The target is a nuclear transport factor 2 family protein from Moraxellaceae.

Target sequence: MRYLCFVLALLSSSAFAFEKITDDAIKQLLSQHSTFVMQKEPEKLMALFADSYQQFDKKQQKITTKDELKKIYNGNFMVAKLIINTIQLTNSKIADDGLHAQINTHLFNRYLIEYAEKQNVLTQEEDWQSDIFLENGQLKYLKTEKTN

Starting binder sequence: MSDLLSLIFKYIIKTGDSDLIEFIQKKFGMTPEELLEKARKNGSDSDAWAFIQILKQNGYDVDDLSQ

Computed backbone of the complex, before any changes:
Amino acid sequence: MRYLCFVLALLSSSAFAFEKITDDAIKQLLSQHSTFVMQKEPEKLMALFADSYQQFDKKQQKITTKDELKKIYNGNFMVAKLIINTIQLTNSKIADDGLHAQINTHLFNRYLIEYAEKQNVLTQEEDWQSDIFLENGQLKYLKTEKTN
Amino acid sequence: MSDLLSLIFKYIIKTGDSDLIEFIQKKFGMTPEELLEKARKNGSDSDAWAFIQILKQNGYDVDDLSQ
């Protein structure tokens, strides 16, 4: 019985429905994002993104859709044996309506790749500015833009 | 989020690691044409050109892909 109570508490503590965006809600979004990347959960990960989502990279003048982003993540999941991801919130501006926010984040990825009895660790460090919004009690990315 | 494949292409260009080329082809089931197209979309024209040279050095027939 004690195990059932412990498991239910863990499950219930991870299922929040928000009425307004707060700093805690933003941190939960980022924690979920990082967790789903490291656990290689593409369906859960893509649920954090709006259907109309767009990713911008001004240096490469490239726009990536949600479907294209899913393909990128799936490719990363296929290639990397292990992914270590951290997403650090560096700034947030919550709109007066409490339903939209712009955030700045610093992303750090390490990818362990194994091939031909070799191991390599590739690292990636990026700065992003993202527009997020509240949809049916859940925060989602609407737009992300690489700033470095 | 940036594409890990993009990081791998840059690493291949820097090191010439042919085992990594074979690994990517196997994982994605890609032809040399598909590898170049992916590299072109994720890098500069100079990165794509460098990648073509590495493919040629490793015995790939990619002469049509140089343009």
């Amino acid at each position: 019985m004690r195990y059932l109570c412990f498991v239910l508490a863990l499950l219930s503590s991870s299922a929040f429905a928000f009425e307004k965006i707060t700093d805690d809600a933003i941190k939960q979004l980022l924690s979920q994002h990082s967790t789903f990347v490291m656990q290689k959960e593409p369906e859960k990960l893509m649920a954090l993104f709006a259907d109309s989502y767009q990713q911008f990279d001004k240096k490469q003048q490239k726009i990536t859709t949600k479907d294209e982003l899913k393909k990128i993540y799936n490719g990363n999941f296929m290639v990397a044996k292990l992914i270590i991801n951290t997403i650090q919130l560096t700034n947030s501006k919550i709109a007066d309506d409490g339903l939209h926010a712009q955030i700045n984040t610093h992303l750090f990825n390490r990818y362990l790749i194994e091939y031909a009895e070799k191991q390599n660790v590739l690292t990636q460090e990026e700065d992003w500015q993202s527009d997020i919004f509240l949809e049916n009690g859940q925060l989602k990315y609407l737009k992300t833009e690489k700033t470095n | 989020m940036s594409d890990l494949l993009s990081l791998i292409f840059k690493y291949i260009i820097k090191t010439g690691d042919s085992d990594l080329i074979e690994f990517i082809q196997k994982k994605f089931g890609m032809t040399p044409e598909e590898l170049l197209e992916k590299a072109r979309k994720n890098g500069s024209d100079s990165d794509a050109w460098a990648f073509i040279q590495i493919l040629k050095q490793n015995g790939y027939d990619v002469d049509d892909l140089s343009q």

All structures and binding effects described here come from computation, not measurement.

## Mutant 1

Q: Binder Tyr11 hydrogen-bonds to target Asn120 and touches Leu122, while binder Asp19 and Leu20 meet target Tyr115, with Asp19 also salt-bridging to Lys118. What follows from Tyr11 to Thr, Asp19 to Gly and Leu20 to Trp?

A: The modelled interface deteriorates, so the start remains the working design. Trp20 reaches target Ile113, Tyr115 and Asn120, but Thr11 keeps only Leu122 and Gly19 cannot form the salt bridge. The added bulk apparently fails to repay the lost polar contacts.

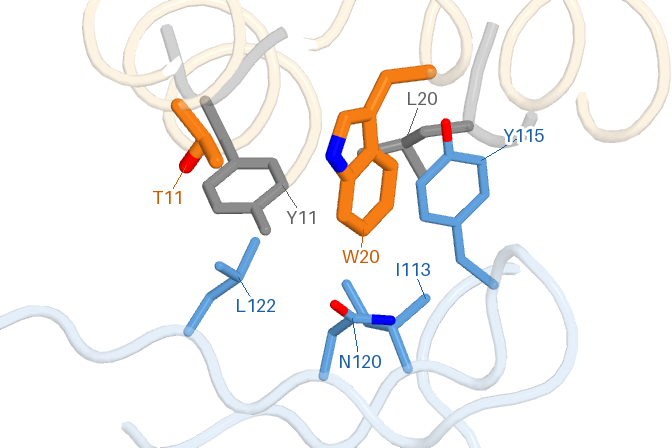
Leu20 to Trp and Tyr11 to Thr, with old side chains gray, new ones orange, and target Ile113, Tyr115, Asn120 and Leu122 blue. Here and below, any dashes link polar atoms that lie close in one sampled model; the text follows the consensus of the predictions, so the two can differ.

## Mutant 2

Q: Binder Ser2 hydrogen-bonds to target Glu126, while Asp3 and Ile8 touch target Ile72 and Ile113, respectively. What about Ser2 to Leu, Asp3 to Glu and Ile8 to Val?

A: The modelled interface holds about level, and the changes are dropped. Leu2 trades the hydrogen bond for contact with target Gln124, Glu3 keeps Ile72, and Val8 only grazes the target. These positions seem to allow some latitude.

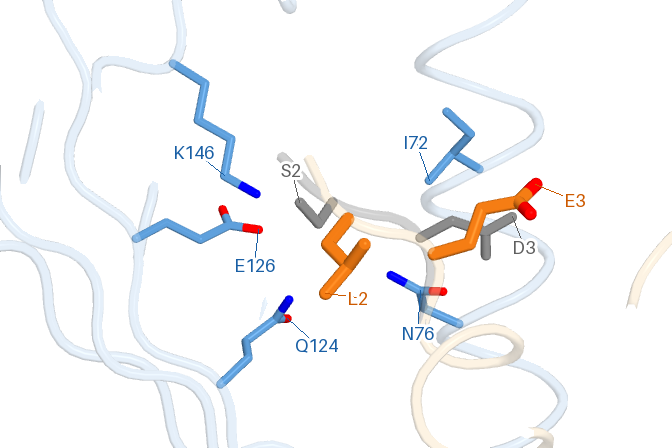
Ser2 to Leu and Asp3 to Glu, with target Ile72, Gln124 and Glu126.

## Mutant 3

Q: Binder Leu4, in helix 1, nestles among target Asn76, Val79, Ala80, Tyr111 and Ile113, and binder Asp19 and Leu20 lie against target Tyr115. How do Leu4 to Val, Asp19 to Asn and Leu20 to Thr fare?

A: The modelled interface deteriorates sharply. The binder cannot be placed reliably, so its new contacts are unknown. Shortening both leucines while removing a charge beside target Lys118 may weaken several anchors together.

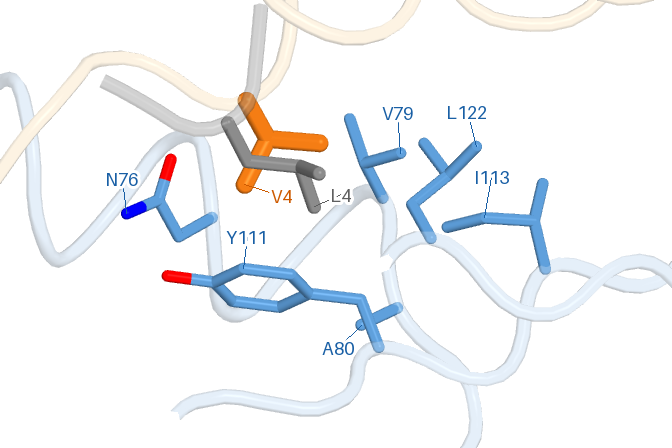
Leu4 to Val, with target Asn76, Val79, Tyr111 and Ile113.

## Mutant 4

Q: Binder Leu20, in helix 2, rests on target Tyr115. What does Leu20 to Trp do alone?

A: It makes the modelled interface deteriorate. Trp20 adds target Ile113, Glu114, Lys118 and Asn120, and binder Glu22 gains a hydrogen bond to Tyr115, but binder Asp17 and Asp19 both lose that tyrosine. The large ring probably disturbs an arrangement worth more than the surface it adds.

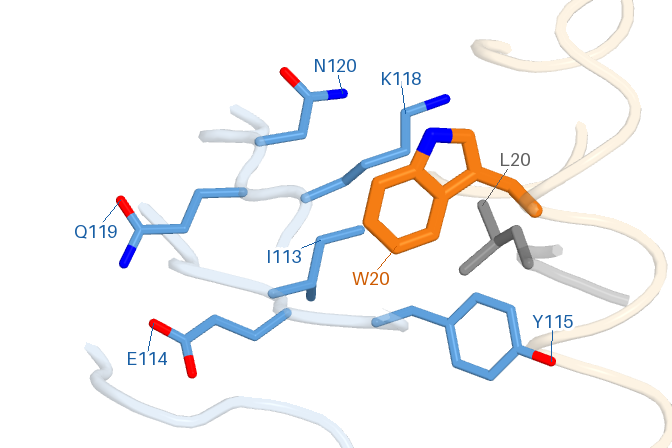
Leu20 to Trp, with target Ile113, Glu114, Tyr115, Lys118 and Asn120.

## Mutant 5

Q: Binder Asp3 touches target Ile72, Asp19 pairs with target Lys118, and Phe28 covers Gly75, Met78 and Val79 on a target helix. What comes of Asp3 to Asn, Asp19 to Thr and Phe28 to Lys?

A: A large deterioration of the modelled interface follows, with no dependable bound structure. Losing a salt bridge and bringing a charge to a nonpolar patch are both plausible causes.

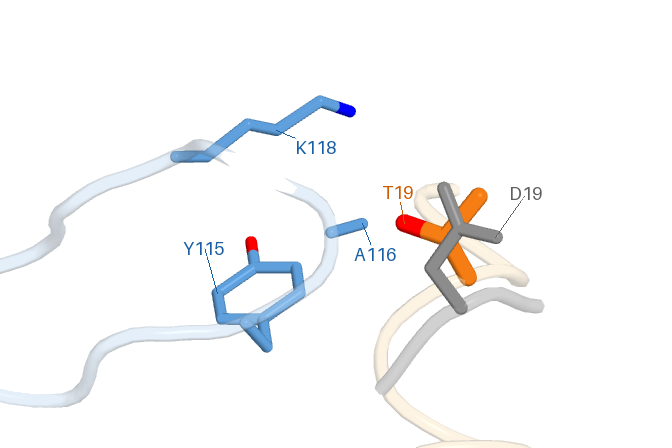
Asp19 to Thr, with target Tyr115, Ala116 and Lys118.

## Mutant 6

Q: Binder Asp3, Ile8 and Asp19 contact target Ile72, Ile113 and Lys118, respectively. What happens with Asp3 to Ile, Ile8 to Met and Asp19 to Met?

A: The modelled interface deteriorates greatly, and the binder's placement is uncertain. Methionine cannot replace aspartate's charge pairing with target Lys118, which may contribute, although no change is isolated here.

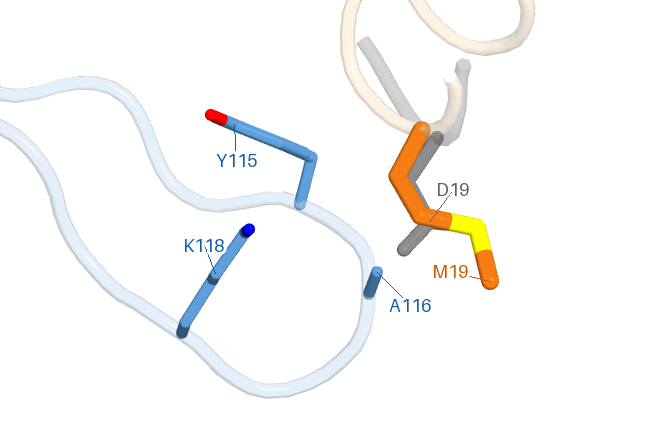
Asp19 to Met, with target Tyr115, Ala116 and Lys118.

## Mutant 7

Q: Binder Tyr11 meets target Asn120 and Leu122, Phe23 meets target Ile113 and Tyr115, and Phe28 meets target Gly75, Met78 and Val79. What about Tyr11 to Gln, Phe23 to His and Phe28 to Leu?

A: The modelled interface improves, and this becomes the working design. Gln11 and Leu28 preserve their predecessors' contacts, including the hydrogen bond to target Asn120. His23 leaves target Ile113, stays on Tyr115 and hydrogen-bonds to the backbone of Val79. That bond, which a phenylalanine ring cannot make, may help, though the three changes share the credit.

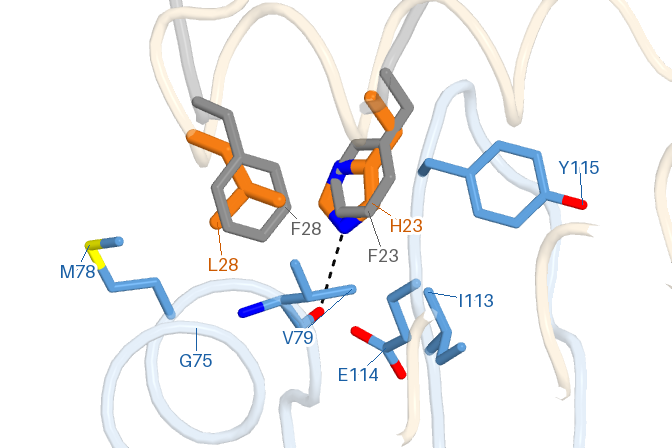
Phe23 to His and Phe28 to Leu, with target Gly75, Met78, Val79 and Tyr115.

## Mutant 8

Q: Binder Leu4 sits among target Asn76, Val79, Tyr111 and Ile113, while Ile8 touches target Ile113 and Leu20 target Tyr115. How do Leu4 to Ile, Ile8 to Leu and Leu20 to Val fare?

A: The modelled interface deteriorates severely. Ile4 keeps its neighbours and adds target Leu122, Leu8 shifts from Ile113 to Leu122, and Val20 stays on Tyr115. Binder Gln11 no longer rests against target Asn120 and Leu122, suggesting that side-chain branching affects how helix 1 sits.

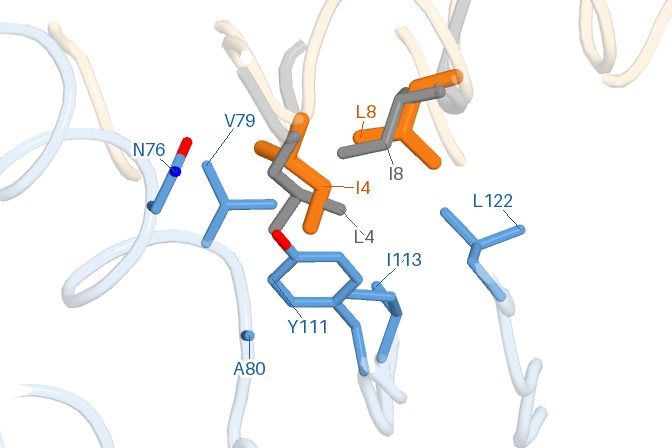
Leu4 to Ile and Ile8 to Leu, with target Val79, Tyr111, Ile113 and Leu122.

## Mutant 9

Q: Binder Ser2 now hydrogen-bonds to target Asn76, Asn109 and Glu126. Binder Leu7 lies on target Tyr111, Leu122 and Gln124, and Lys27 on target Met78 and Val79. What follows from Ser2 to Lys, Leu7 to Trp and Lys27 to His?

A: The modelled interface deteriorates steeply, leaving no trustworthy geometry. Lysine may forfeit serine's short-range hydrogen bonds, and tryptophan may fit poorly against the target's strands.

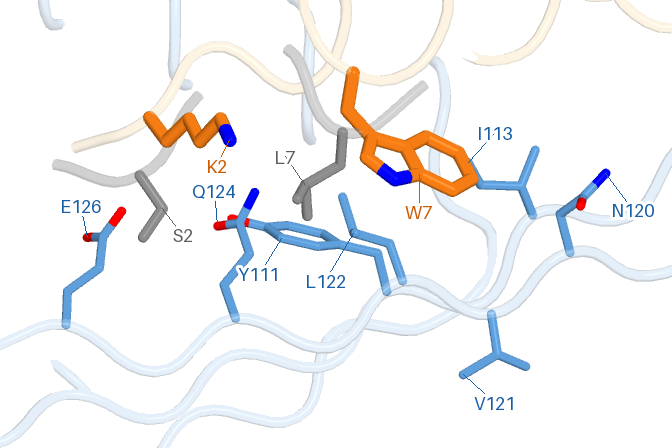
Ser2 to Lys and Leu7 to Trp, with target Tyr111, Leu122, Gln124 and Glu126.

## Mutant 10

Q: Binder Met1 contacts target His33, Tyr73, Trp128, Tyr141 and Thr144, and Ser2 bonds to target Asn76, Asn109 and Glu126. Binder Asn42, in helix 3, has no lasting partner. What do Met1 to Ser, Ser2 to Thr and Asn42 to Asp do?

A: Together they improve the modelled interface and are carried forward. Ser1 makes backbone hydrogen bonds with target Gln124 and Glu126, and Thr2 keeps the one with Asn76. Asp42 gains a backbone hydrogen bond with target Gln60 and a salt bridge to Lys62. These polar links plausibly outweigh the lost methionine contacts.

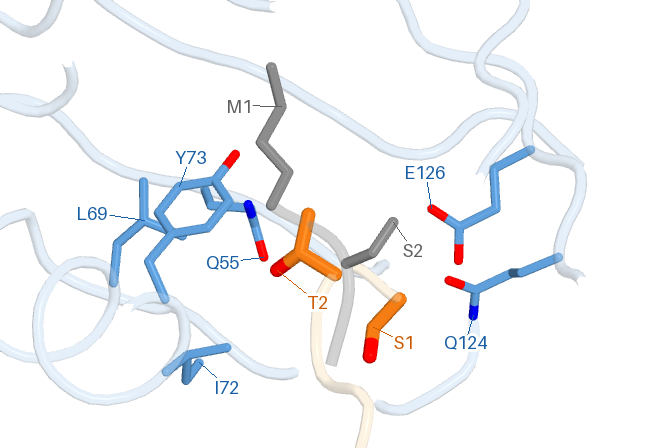
Met1 to Ser and Ser2 to Thr, with the old binder laid onto the new pose beside target Tyr73, Gln124 and Glu126.

## Mutant 11

Q: Binder Leu4 occupies the site around target Val79 and Tyr111, Leu5 brushes target Asn76, and Leu20 touches target Tyr115. What about Leu4 to Tyr, Leu5 to Ile and Leu20 to Glu?

A: The modelled interface deteriorates drastically, and no clear binding arrangement emerges. Tyrosine may be too large for the leucine's site, and glutamate is probably a poor partner for an aromatic ring.

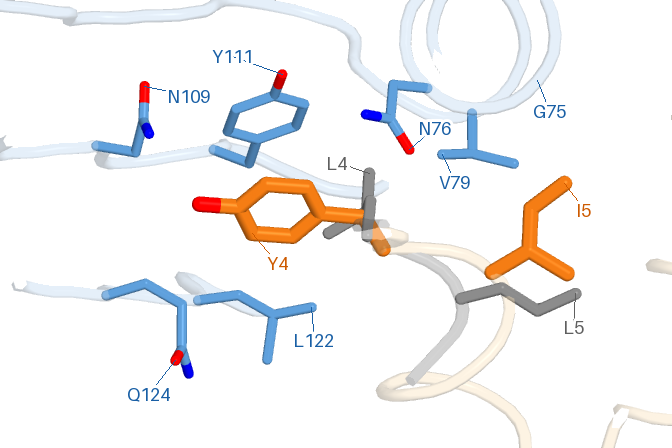
Leu4 to Tyr and Leu5 to Ile, with target Asn76, Val79, Tyr111 and Leu122.

## Mutant 12

Q: Binder Ile52, in helix 4, makes no consistent contact with the target. What is the effect of Ile52 to Glu?

A: The modelled interface improves, and Glu52 joins the working design. It has no regular target partner either, so contacts do not explain the gain. An effect on the binder's fold or overall charge is possible.

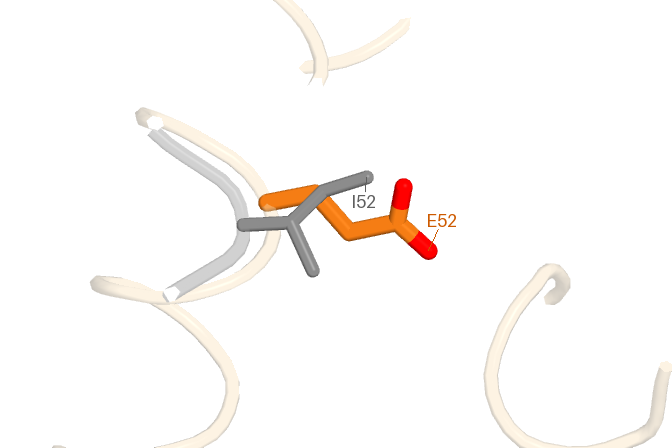
Ile52 to Glu, with no target residue near enough to be drawn.

## Mutant 13

Q: Binder Leu7 touches target Tyr111, Leu122 and Gln124, Leu20 touches target Tyr115, and Leu28 touches target Gly75 and Val79. What comes of Leu7 to Trp, Leu20 to Ile and Leu28 to Val?

A: There is a major deterioration in the modelled interface. Ile20 adds target Ile113, but Trp7 loses Tyr111 and Val28 only skims the target helix. Binder Leu4, Gln11 and Asp17 also shed contacts, suggesting that the new shapes loosen the fit more widely.

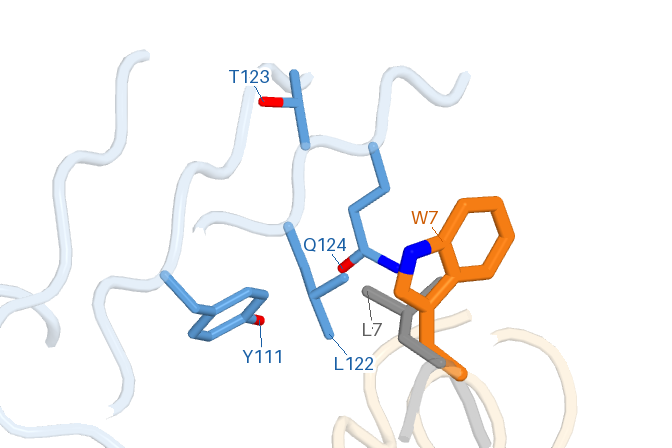
Leu7 to Trp, with target Tyr111, Leu122 and Gln124.

## Mutant 14

Q: Binder Asp17, in a loop, hydrogen-bonds to target Tyr115 and pairs with Lys118. Binder Asp3 touches target Ile72, and Asp42 pairs with target Lys62. How do Asp3 to Ile, Asp17 to Tyr and Asp42 to Glu fare?

A: The modelled interface deteriorates heavily, and the complex is too uncertain to read. Glu42 retains its charge, so losing the Asp17 carboxylate is a likelier cause, though Ile3 could also contribute.

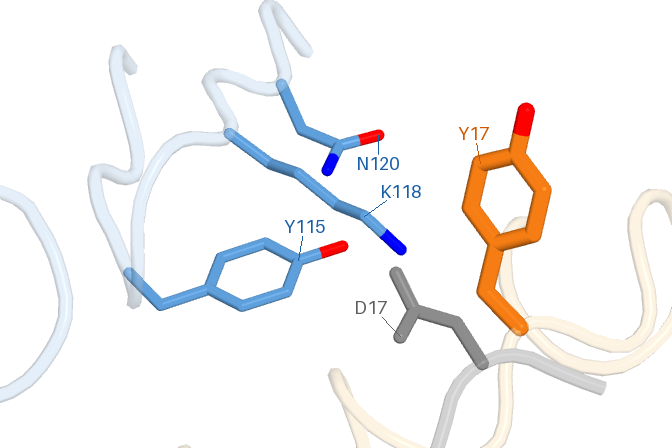
Asp17 to Tyr, with target Tyr115, Lys118 and Asn120.

## Mutant 15

Q: Binder Leu4 lies among target Val79, Ala80, Tyr111 and Ile113, Leu5 grazes target Asn76, and Asp17 engages target Tyr115 and Lys118. What happens with Leu4 to Tyr, Leu5 to Met and Asp17 to Asn?

A: The modelled interface deteriorates sharply, without a credible position for the binder. Asparagine can hydrogen-bond but cannot form a salt bridge, and crowding by Tyr4 may compound that loss.

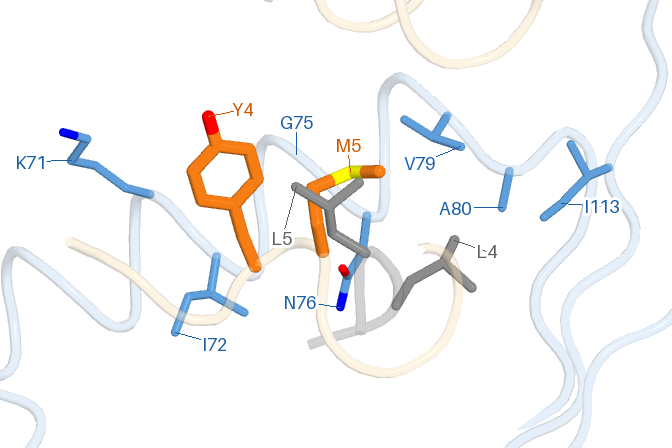
Leu4 to Tyr and Leu5 to Met, with the mutant laid onto the earlier design's pose beside target Asn76, Val79, Ala80 and Ile113.

## Mutant 16

Q: Binder Ile8, in helix 1, leans on target Ile113. What does Ile8 to Val do alone?

A: The modelled interface is essentially unchanged, and the working design keeps Ile8. The shorter valine only brushes target Ile113 and Leu122, so isoleucine's extra carbon seems to contribute little.

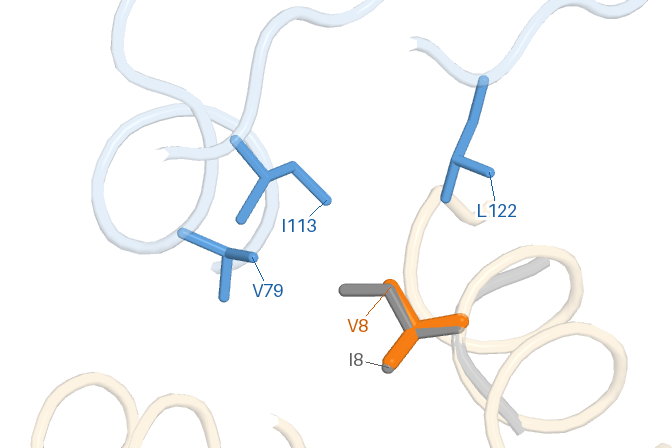
Ile8 to Val, with target Val79, Ile113 and Leu122.

## What the predictions favor

The best design is mutant 12, whose modelled interface is confidently predicted and greatly improved over the start. It carries Met1 to Ser, Ser2 to Thr, Tyr11 to Gln, Phe23 to His, Phe28 to Leu, Asn42 to Asp and Ile52 to Glu.

Final binder sequence: STDLLSLIFKQIIKTGDSDLIEHIQKKLGMTPEELLEKARKDGSDSDAWAFEQILKQNGYDVDDLSQ

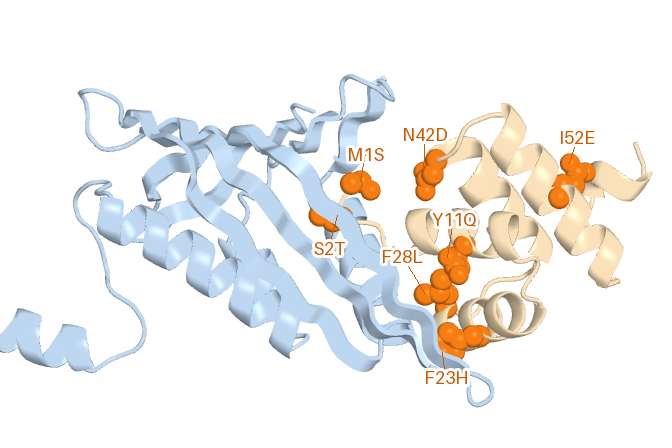
The final complex, with the target pale blue, the binder pale orange and side chains that differ from the start as orange spheres.

The predictions favor a nonpolar core of binder leucines: Leu4 between target Val79 and Tyr111, Leu7 on target Tyr111 and Leu122, Leu20 on target Tyr115, and Leu28 against target Gly75 and Val79.

Around that core they favor acids facing lysines, with binder Asp17 and Asp19 at target Lys118 and binder Asp42 at target Lys62. Hydrogen bonds come from small polar residues at binder positions 1 and 2, from Gln11 to target Asn120, and from His23 to the target's Val79 backbone. Binder position 8 accepts isoleucine or valine, and glutamate is preferred at 52, outside the interface.

They disfavor tryptophan at binder position 20 even though it touches more of the target. On the less direct evidence of combined changes, they also disfavor large aromatics at 4 or 7, beta-branched residues at 4, 20 or 28, lysine at 28, and loss of the negative charge at 17 or 19.